Editing a minibinder against a LacI family regulator

The target was a LacI family DNA-binding transcriptional regulator from Providencia hangzhouensis.

Target sequence: MTKQDSSTTIIDIAKRANVTDITVSRAFNHPEMVKKETRDKILAIAQELNYVPNLFARNLKNKNSRIIGVVTDSTFNPFYIVLIQTVSRLAKEKGYQVIIFDSDSDEKAEKTAIETLVSYKASGILLSPVRDDKDYQPSYLSLIDQHNVPLVFVDRSIYGYQNKYSGLLLKTLKLAL

Starting minibinder: MIKKVEEDGLTIYYILDKDGDVMQRIEYDKEKPARTLYVVQIDGKIYFVELFPNGELEVEEVN

Folding the sequences together gives this model.
Amino acid sequence: MTKQDSSTTIIDIAKRANVTDITVSRAFNHPEMVKKETRDKILAIAQELNYVPNLFARNLKNKNSRIIGVVTDSTFNPFYIVLIQTVSRLAKEKGYQVIIFDSDSDEKAEKTAIETLVSYKASGILLSPVRDDKDYQPSYLSLIDQHNVPLVFVDRSIYGYQNKYSGLLLKTLKLAL
Amino acid sequence: MIKKVEEDGLTIYYILDKDGDVMQRIEYDKEKPARTLYVVQIDGKIYFVELFPNGELEVEEVN
């Protein structure tokens, strides 16, 4: 059996729940607009069908990406173990997804990770740069500033660069519920 | 516990546990002023340790 796209699966849920496909979409994206009984029924059917909602489309519509990127020099470095565990837990508690990039000391991989996170409209980036010498002035810094992306340096930093939104990212991670 | 050492224009912070073991070493170089984060586990608790561009540290327990 060839698996159908998400819109076909939504139609399957709607048919089985005896509701419109619009109601199914609201159950995932705006649950407050759907009665609890109906929402629970839709979610149970979605689980039976192994349906996974398209969060990419949700992020574009809401004009808000709940993605935090972590770009590290190496995930084998023990200094990052506590960082990754702690940030992942705090972000999850606040409804964010964490994407981890291991640059493996490669400047191109670091640049690609930053560009990918900006293209996803990430809410913030935690970065340990591959280099911290005075000559390292990567071109992606202008991209970060142009898109007003919050960035916090971890362990290492880049000479002469100050991100004006780093306090916002730290506040987001530390905000009590 | 934080131990601060001044050597030849460098400031070195040592973050210690209750037994005196070094859990994190943070080096401040005034020629590289940046806001930098460290996440440190000390005696079963997690802390955000921020190094500020002026060389000051701020420590906050997180959960």
């Amino acid at each position: 059996m060839t698996k159908q796209d998400s819109s076909t699966t939504i139609i399957d849920i709607a048919k089985r729940a005896n509701v419109t496909d619009i109601t199914v979409s609201r159950a995932f994206n705006h649950p407050e607009m759907v009665k609890k009984e109906t929402r629970d029924k839709i979610l149970a059917i979605a689980q039976e069908l192994n349906y996974v909602p398209n969060l990419f489309a949700r992020n574009l519509k809401n004009k808000n990406s709940r993605i935090i990127g972590v770009v590290t020099d190496s995930t084998f470095n023990p200094f990052y173990i506590v960082l990754i565990q702690t940030v992942s837990r705090l972000a999850k508690e606040k409804g964010y997804q964490v994407i981890i990039f291991d640059s493996d000391s490669d400047e191109k991989a670091e640049k690609t990770a930053i560009e990918t996170l900006v293209s996803y409209k990430a809410s913030g980036i935690l970065l340990s740069p591959v280099r911290d010498d005075k000559d390292y002035q990567p071109s992606y810094l202008s991209l970060i500033d142009q898109h007003n992306v919050p960035l916090v340096f971890v362990d290492r930093s880049i000479y002469g660069y100050q991100n004006k939104y780093s306090g916002l990212l730290l506040k987001t991670l530390k905000l009590a519920l | 516990m934080i131990k601060k050492v001044e050597e030849d224009g460098l400031t070195i912070y040592y973050i210690l546990d209750k037994d005196g073991d070094v859990m994190q070493r943070i080096e401040y170089d005034k020629e590289k002023p940046a806001r930098t984060l460290y996440v440190v586990q000390i005696d079963g608790k997690i802390y955000f340790v921020e190094l500020f561009p002026n060389g000051e540290l701020e420590v906050e327990e997180v959960n």

Every structure and binding outcome here was computed, and none was measured.

The first variant changed the binder's Ala34 to Leu, and predicted affinity fell sharply. This loop alanine had only grazed the target's Phe153, Ser157 and Gln162. The leucine version could not be placed reliably, perhaps because the loop had little room for a larger side chain.

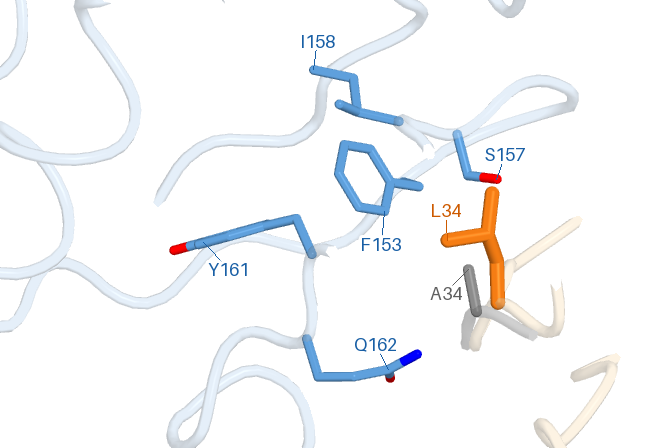
Ala34 to Leu, overlaid on the earlier pose near target Phe153, Ser157 and Gln162, with the old side chain gray, the new one orange and target residues blue. Each close-up shows one of several predicted models, with close polar atoms joined by dashes; the text follows the consensus of the predictions, so the two can differ.

Thr36 to Pro also scored far below the starting baseline in silico. In the binder's fourth strand, the threonine had rested against target Phe153, Val154 and Asp155. No dependable pose emerged with proline, which lacks an amide hydrogen and may have distorted the strand where it paired with the target.

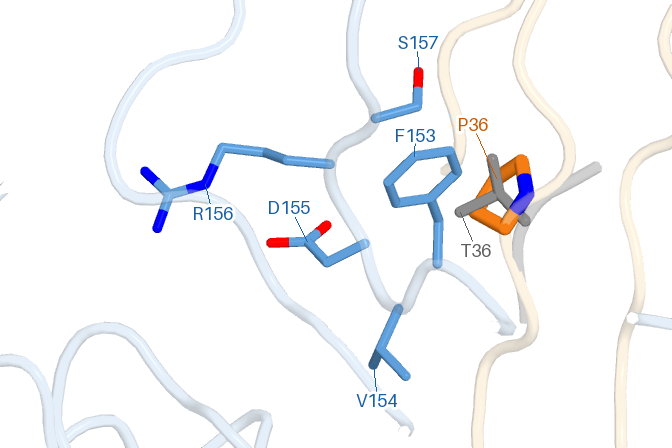
Thr36 to Pro, overlaid on the earlier pose beside target Phe153, Val154 and Asp155.

Arg35 to Ile gave a better predicted binder and became the baseline. The loop arginine had brushed target Phe153, Ser166, Gly167 and Leu170, whereas isoleucine settled against Ser166. Elsewhere, the backbone of binder Asn63 gained a hydrogen bond to target Arg89, and binder Ile46 loosened from target Thr86. A compact, uncharged side chain may have fitted this spot more easily.

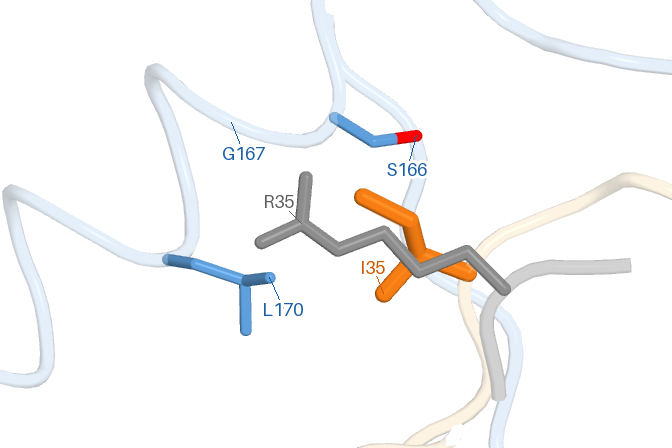
Arg35 to Ile, with target Ser166, Gly167 and Leu170.

The next variant combined Tyr38 to Arg, Glu50 to Asp and Val62 to Gln, and it underperformed badly in silico. Arg38 added a salt bridge to target Asp155, and Asp50 kept one to target Lys174. However, Asp50 no longer lay against target Leu170, Gln62 gave up most of valine's contact with target Leu90 and Leu177, and binder Thr36 withdrew from target Val154 and Asp155. The extra charge pair apparently could not offset the lost packing.

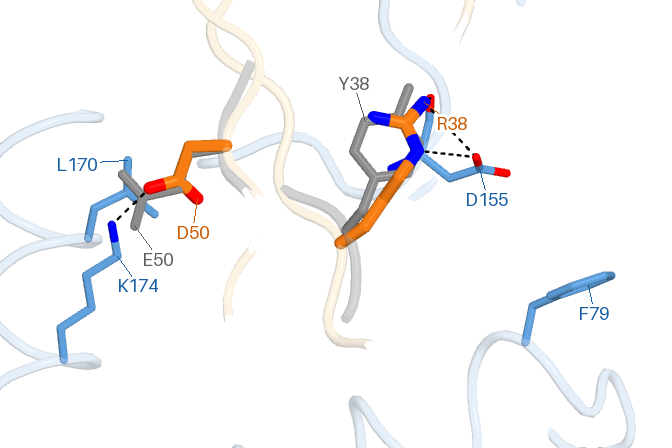
Tyr38 to Arg and Glu50 to Asp, with target Asp155, Leu170 and Lys174.

Together, Lys32 to Asp, Leu37 to Phe and Glu60 to Met were predicted to destabilize the complex severely. In the baseline, Lys32 and Glu60 formed salt bridges with target Asp132 and Lys174, respectively, while Leu37 made backbone hydrogen bonds to target Phe153 and Asp155. The variant had no trustworthy pose, and charge reversal, added bulk or charge removal could each have contributed.

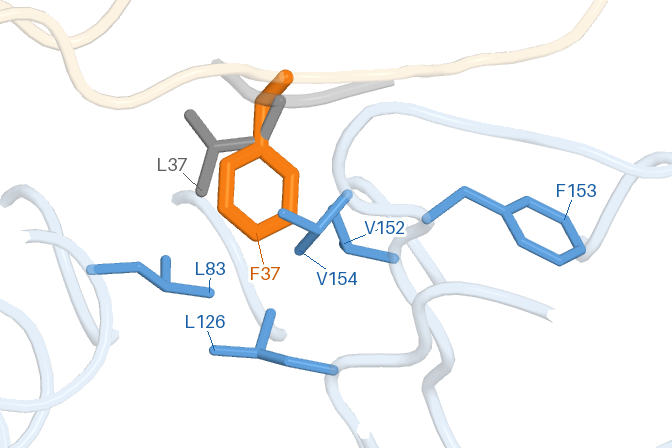
Leu37 to Phe, overlaid on the earlier pose near target Val152, Phe153 and Val154.

Asn63 to Gln left predicted affinity about level, and the baseline stayed. Both versions of the binder's last residue hydrogen-bonded to target Arg89 through their backbone, which probably made side-chain length unimportant.

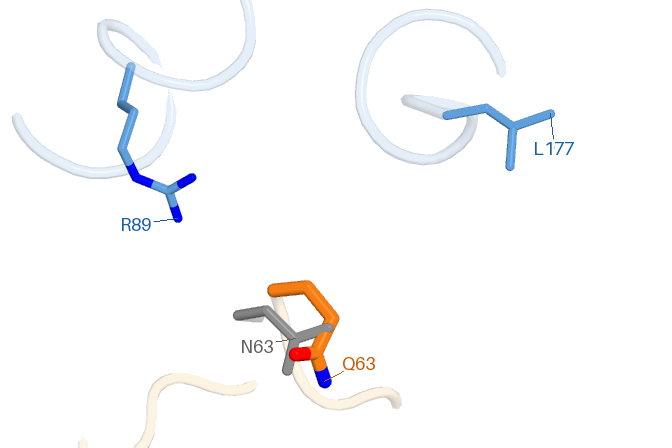
Asn63 to Gln, with target Arg89 and Leu177.

A variant carrying Lys32 to Arg, Tyr38 to Phe and Glu60 to Asp was a much poorer predicted binder. Arg32 hydrogen-bonded to the backbone of target Asp132 and Ser157 but lost the Asp132 salt bridge. Phe38, lacking a hydroxyl, lost the hydrogen bond to the backbone of target Asp155, and the shorter Asp60 let go of target Lys174. Three conservative-looking edits had each removed a polar interaction, though their separate costs were unknown.

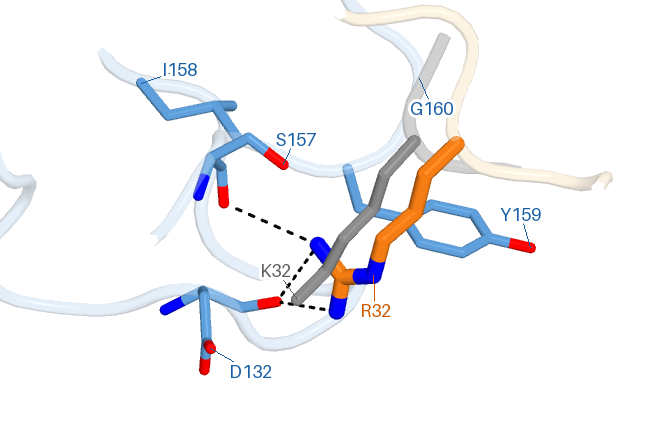
Lys32 to Arg, with target Asp132, Ser157 and Tyr159.

With Ile46 to Ser, predicted affinity fell. This isoleucine in the fifth strand had only lightly touched Thr86 on a target helix, and serine made no lasting contact. Even marginal nonpolar cover may have helped, or the branched side chain may have supported the binder's own sheet.

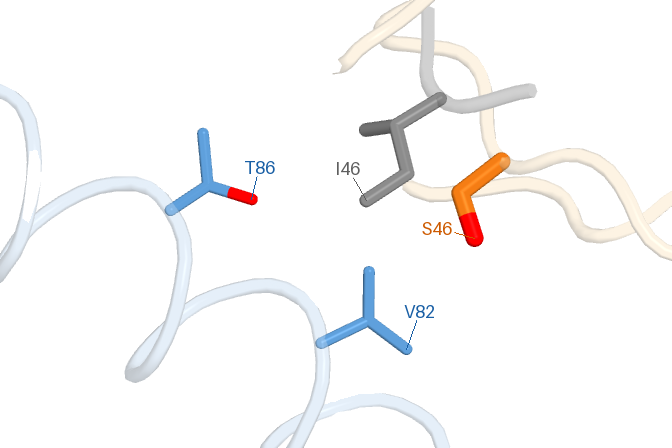
Ile46 to Ser, with target Val82 and Thr86.

Ile46 to Val, Phe48 to Gln and Glu58 to Ala jointly scored far below the baseline in silico. Ile46 and Glu58 had been peripheral, but Phe48 had leaned on target Leu90 and Lys174. With no reliable pose to inspect, replacing that aromatic ring with a polar amide was a plausible but unproven cause.

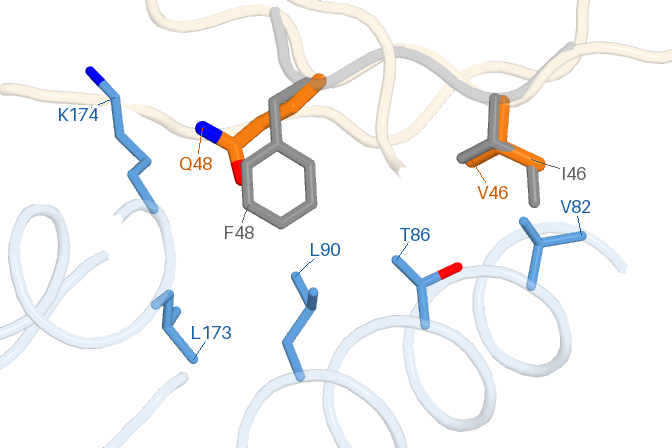
Phe48 to Gln and Ile46 to Val, overlaid on the earlier pose near target Thr86, Leu90 and Lys174.

Met23 to Lys, Pro33 to Val and Gln41 to Lys together outperformed the baseline in silico, and all three were carried forward. Lys23 just reached target Phe79, where methionine had made no stable contact. Val33 kept proline's place against target Gly160, Tyr161 and Gln162, though without the backbone hydrogen bond to Gln162. Lys41 lay more firmly on target Val82, presumably through its hydrocarbon stem.

Some other contacts faded, but binder Asp29 and Leu37 gained packing with target Tyr159 and Val152, respectively, and binder Tyr38 added a hydrogen bond to target Asp155. The benefit could not be assigned to any one edit.

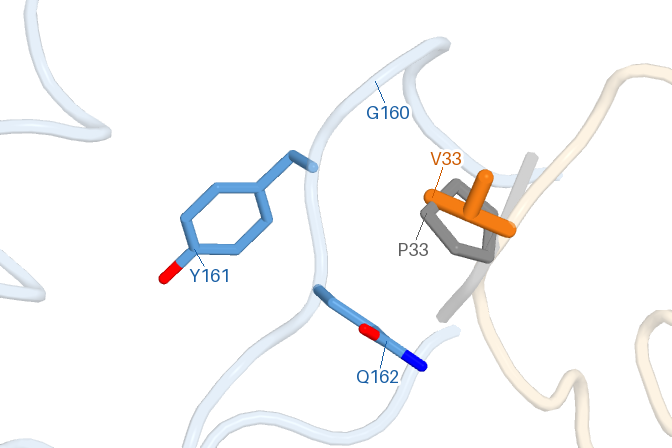
Pro33 to Val, with target Gly160, Tyr161 and Gln162.

Predicted affinity dropped steeply with Gln24 to Leu, Glu31 to Arg and Ile35 to Gln. Gln24 had contacted target Phe79, Glu31 had paired with target Lys134, and Ile35 now only skimmed target Phe153. The new complex could not be modelled with confidence. Placing a positive charge opposite Lys134 was one possible reason.

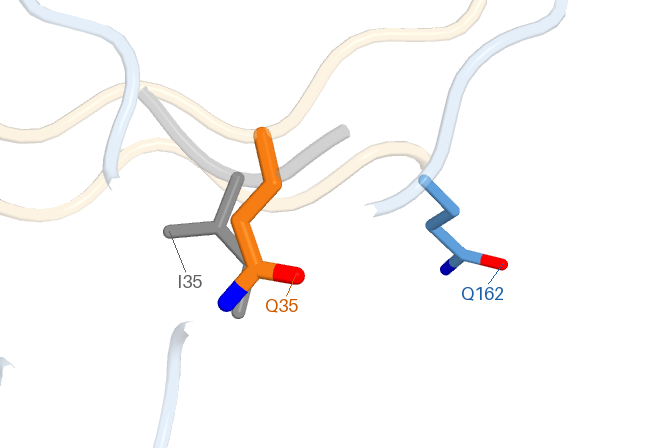
Ile35 to Gln, overlaid on the earlier pose near target Gln162.

Leu37 to Tyr, on its own, was predicted to destabilize the complex greatly. Leucine had nestled against target Val152 and Leu170 while its backbone paired with Phe153 and Asp155. As in the earlier variant containing Phe37, no convincing pose was found, suggesting that an aromatic ring was too bulky here.

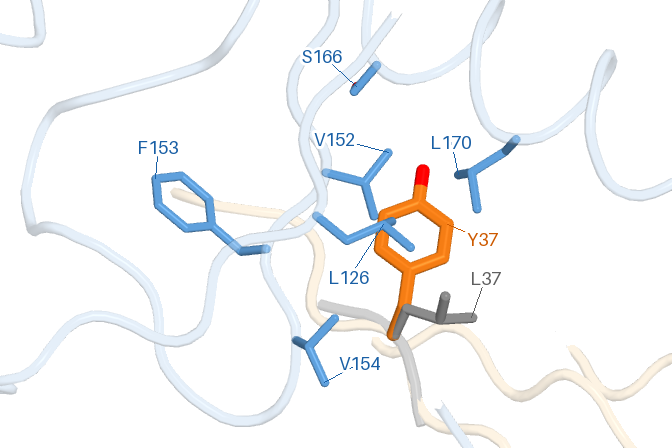
Leu37 to Tyr, overlaid on the earlier pose near target Val152, Phe153 and Leu170.

Combining Lys23 to Phe, Leu37 to Ala and Phe48 to Leu produced a far poorer predicted binder, and the pose shifted. Ala37 retained the backbone hydrogen bonds but lost target Val152 and Leu170. Leu48 kept target Lys174 but lost Leu90 and Leu173, and Phe23 found no steady partner. Backbone pairing seemed insufficient once the hydrophobic side chains had shrunk.

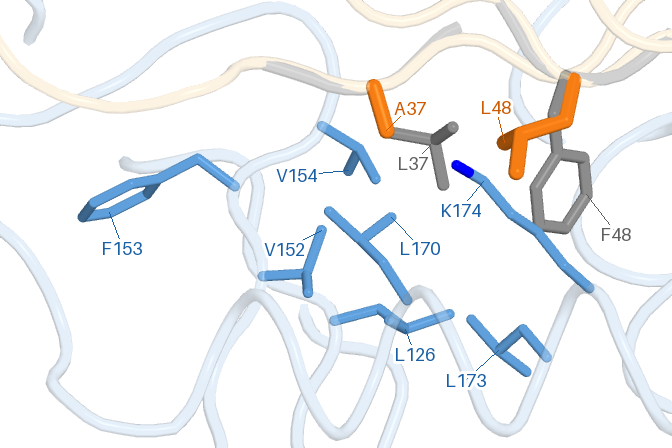
Leu37 to Ala and Phe48 to Leu, with target Val152, Leu170, Leu173 and Lys174.

Lys32 to Asn, Glu50 to Tyr and Val62 to Ile, made together, underperformed by a wide margin in silico. The binder moved, with Asn32 hydrogen-bonding to target Ser157 and Gly160, Tyr50 to the backbone of target Thr172 and Leu173, and Ile62 resting on target Thr86, Leu90 and Thr172. But the salt bridges from binder positions 31, 32 and 50 vanished, and the new contacts apparently did not compensate.

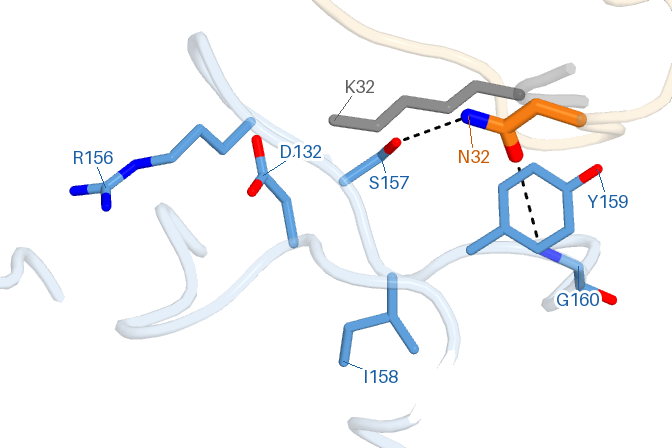
Lys32 to Asn, with target Asp132, Ser157, Tyr159 and Gly160.

Val39 to Leu sent predicted affinity sharply down. From the fourth strand, valine had met Val82, Leu83 and Thr86 on the target helix. Leucine kept the latter two but lost Val82, and binder Tyr38 lost a hydrogen bond to target Asp155. Those changes were modest for so large a fall, but valine's compact, strand-favoring shape may have mattered.

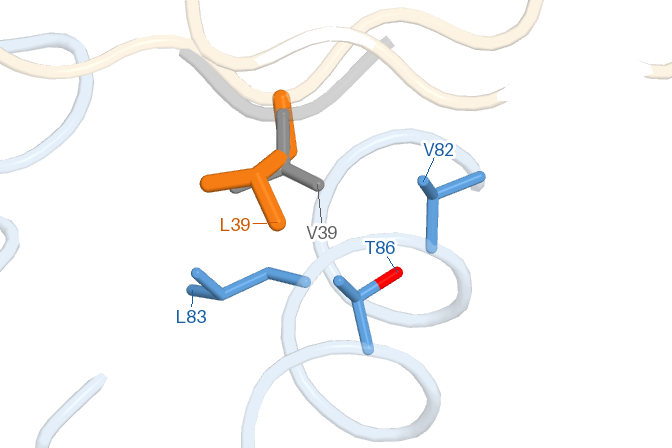
Val39 to Leu, with target Val82, Leu83 and Thr86.

A variant with Leu10 to Lys, Val39 to Pro and Glu60 to Asp scored far below the baseline in silico. Position 10 stayed clear of the target, and this time Asp60 kept the salt bridge to target Lys174. Pro39 touched target Phe79 and Leu83 but lost Val82 and Thr86, while binder Leu37 and Phe48 slipped from target Leu170 and Lys174. Proline may have disturbed the strand, although its effect was not isolated.

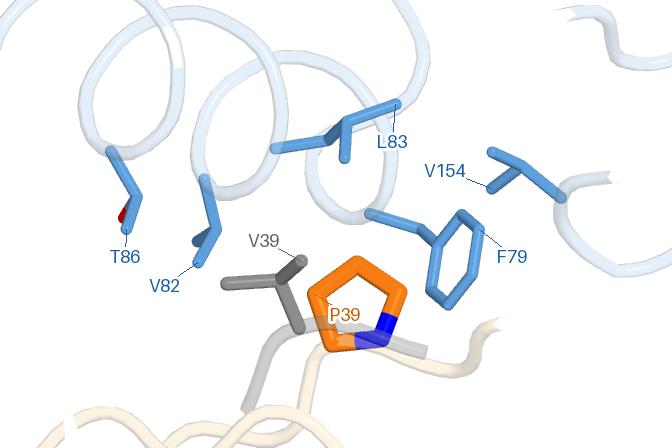
Val39 to Pro, with target Phe79, Val82, Leu83 and Thr86.

The best design overall carried Met23 to Lys, Pro33 to Val, Arg35 to Ile and Gln41 to Lys. It was a much better predicted binder than the start, with a confidently modelled interface.

Final sequence: MIKKVEEDGLTIYYILDKDGDVKQRIEYDKEKVAITLYVVKIDGKIYFVELFPNGELEVEEVN

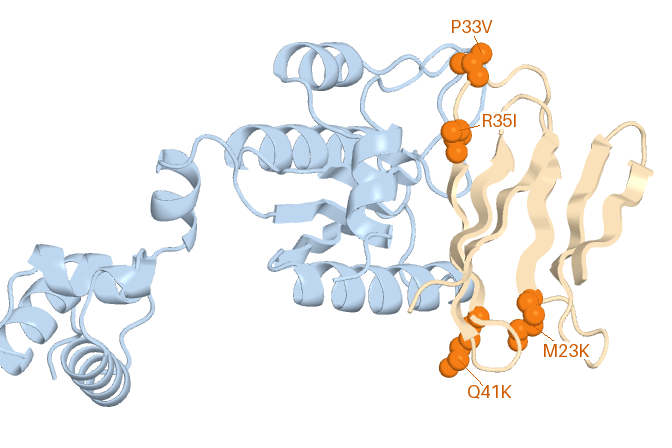
The final complex, with the target pale blue, the binder pale orange and side chains differing from the start as orange spheres.

For this target, the predictions favored a binder strand paired with the backbone of Phe153 and Asp155, with nonpolar side chains of closely matched size. Binder Leu37 fitted target Val152 and Leu170, Val39 fitted Val82, Leu83 and Thr86, and Phe48 covered Leu90, Leu173 and Lys174. They also favored a small residue at binder position 34 and isoleucine at 35 and 46.

Around that core, the preferred designs kept binder Tyr38 hydrogen-bonded to target Asp155, Glu31 opposite Lys134, Lys32 opposite Asp132, and Glu50 and Glu60 beside Lys174, although these were only tested in combined edits. The predictions argued against proline in the pairing strand, an aromatic ring at 37, leucine at 34 or 39, and trading established packing or salt bridges for new contacts elsewhere.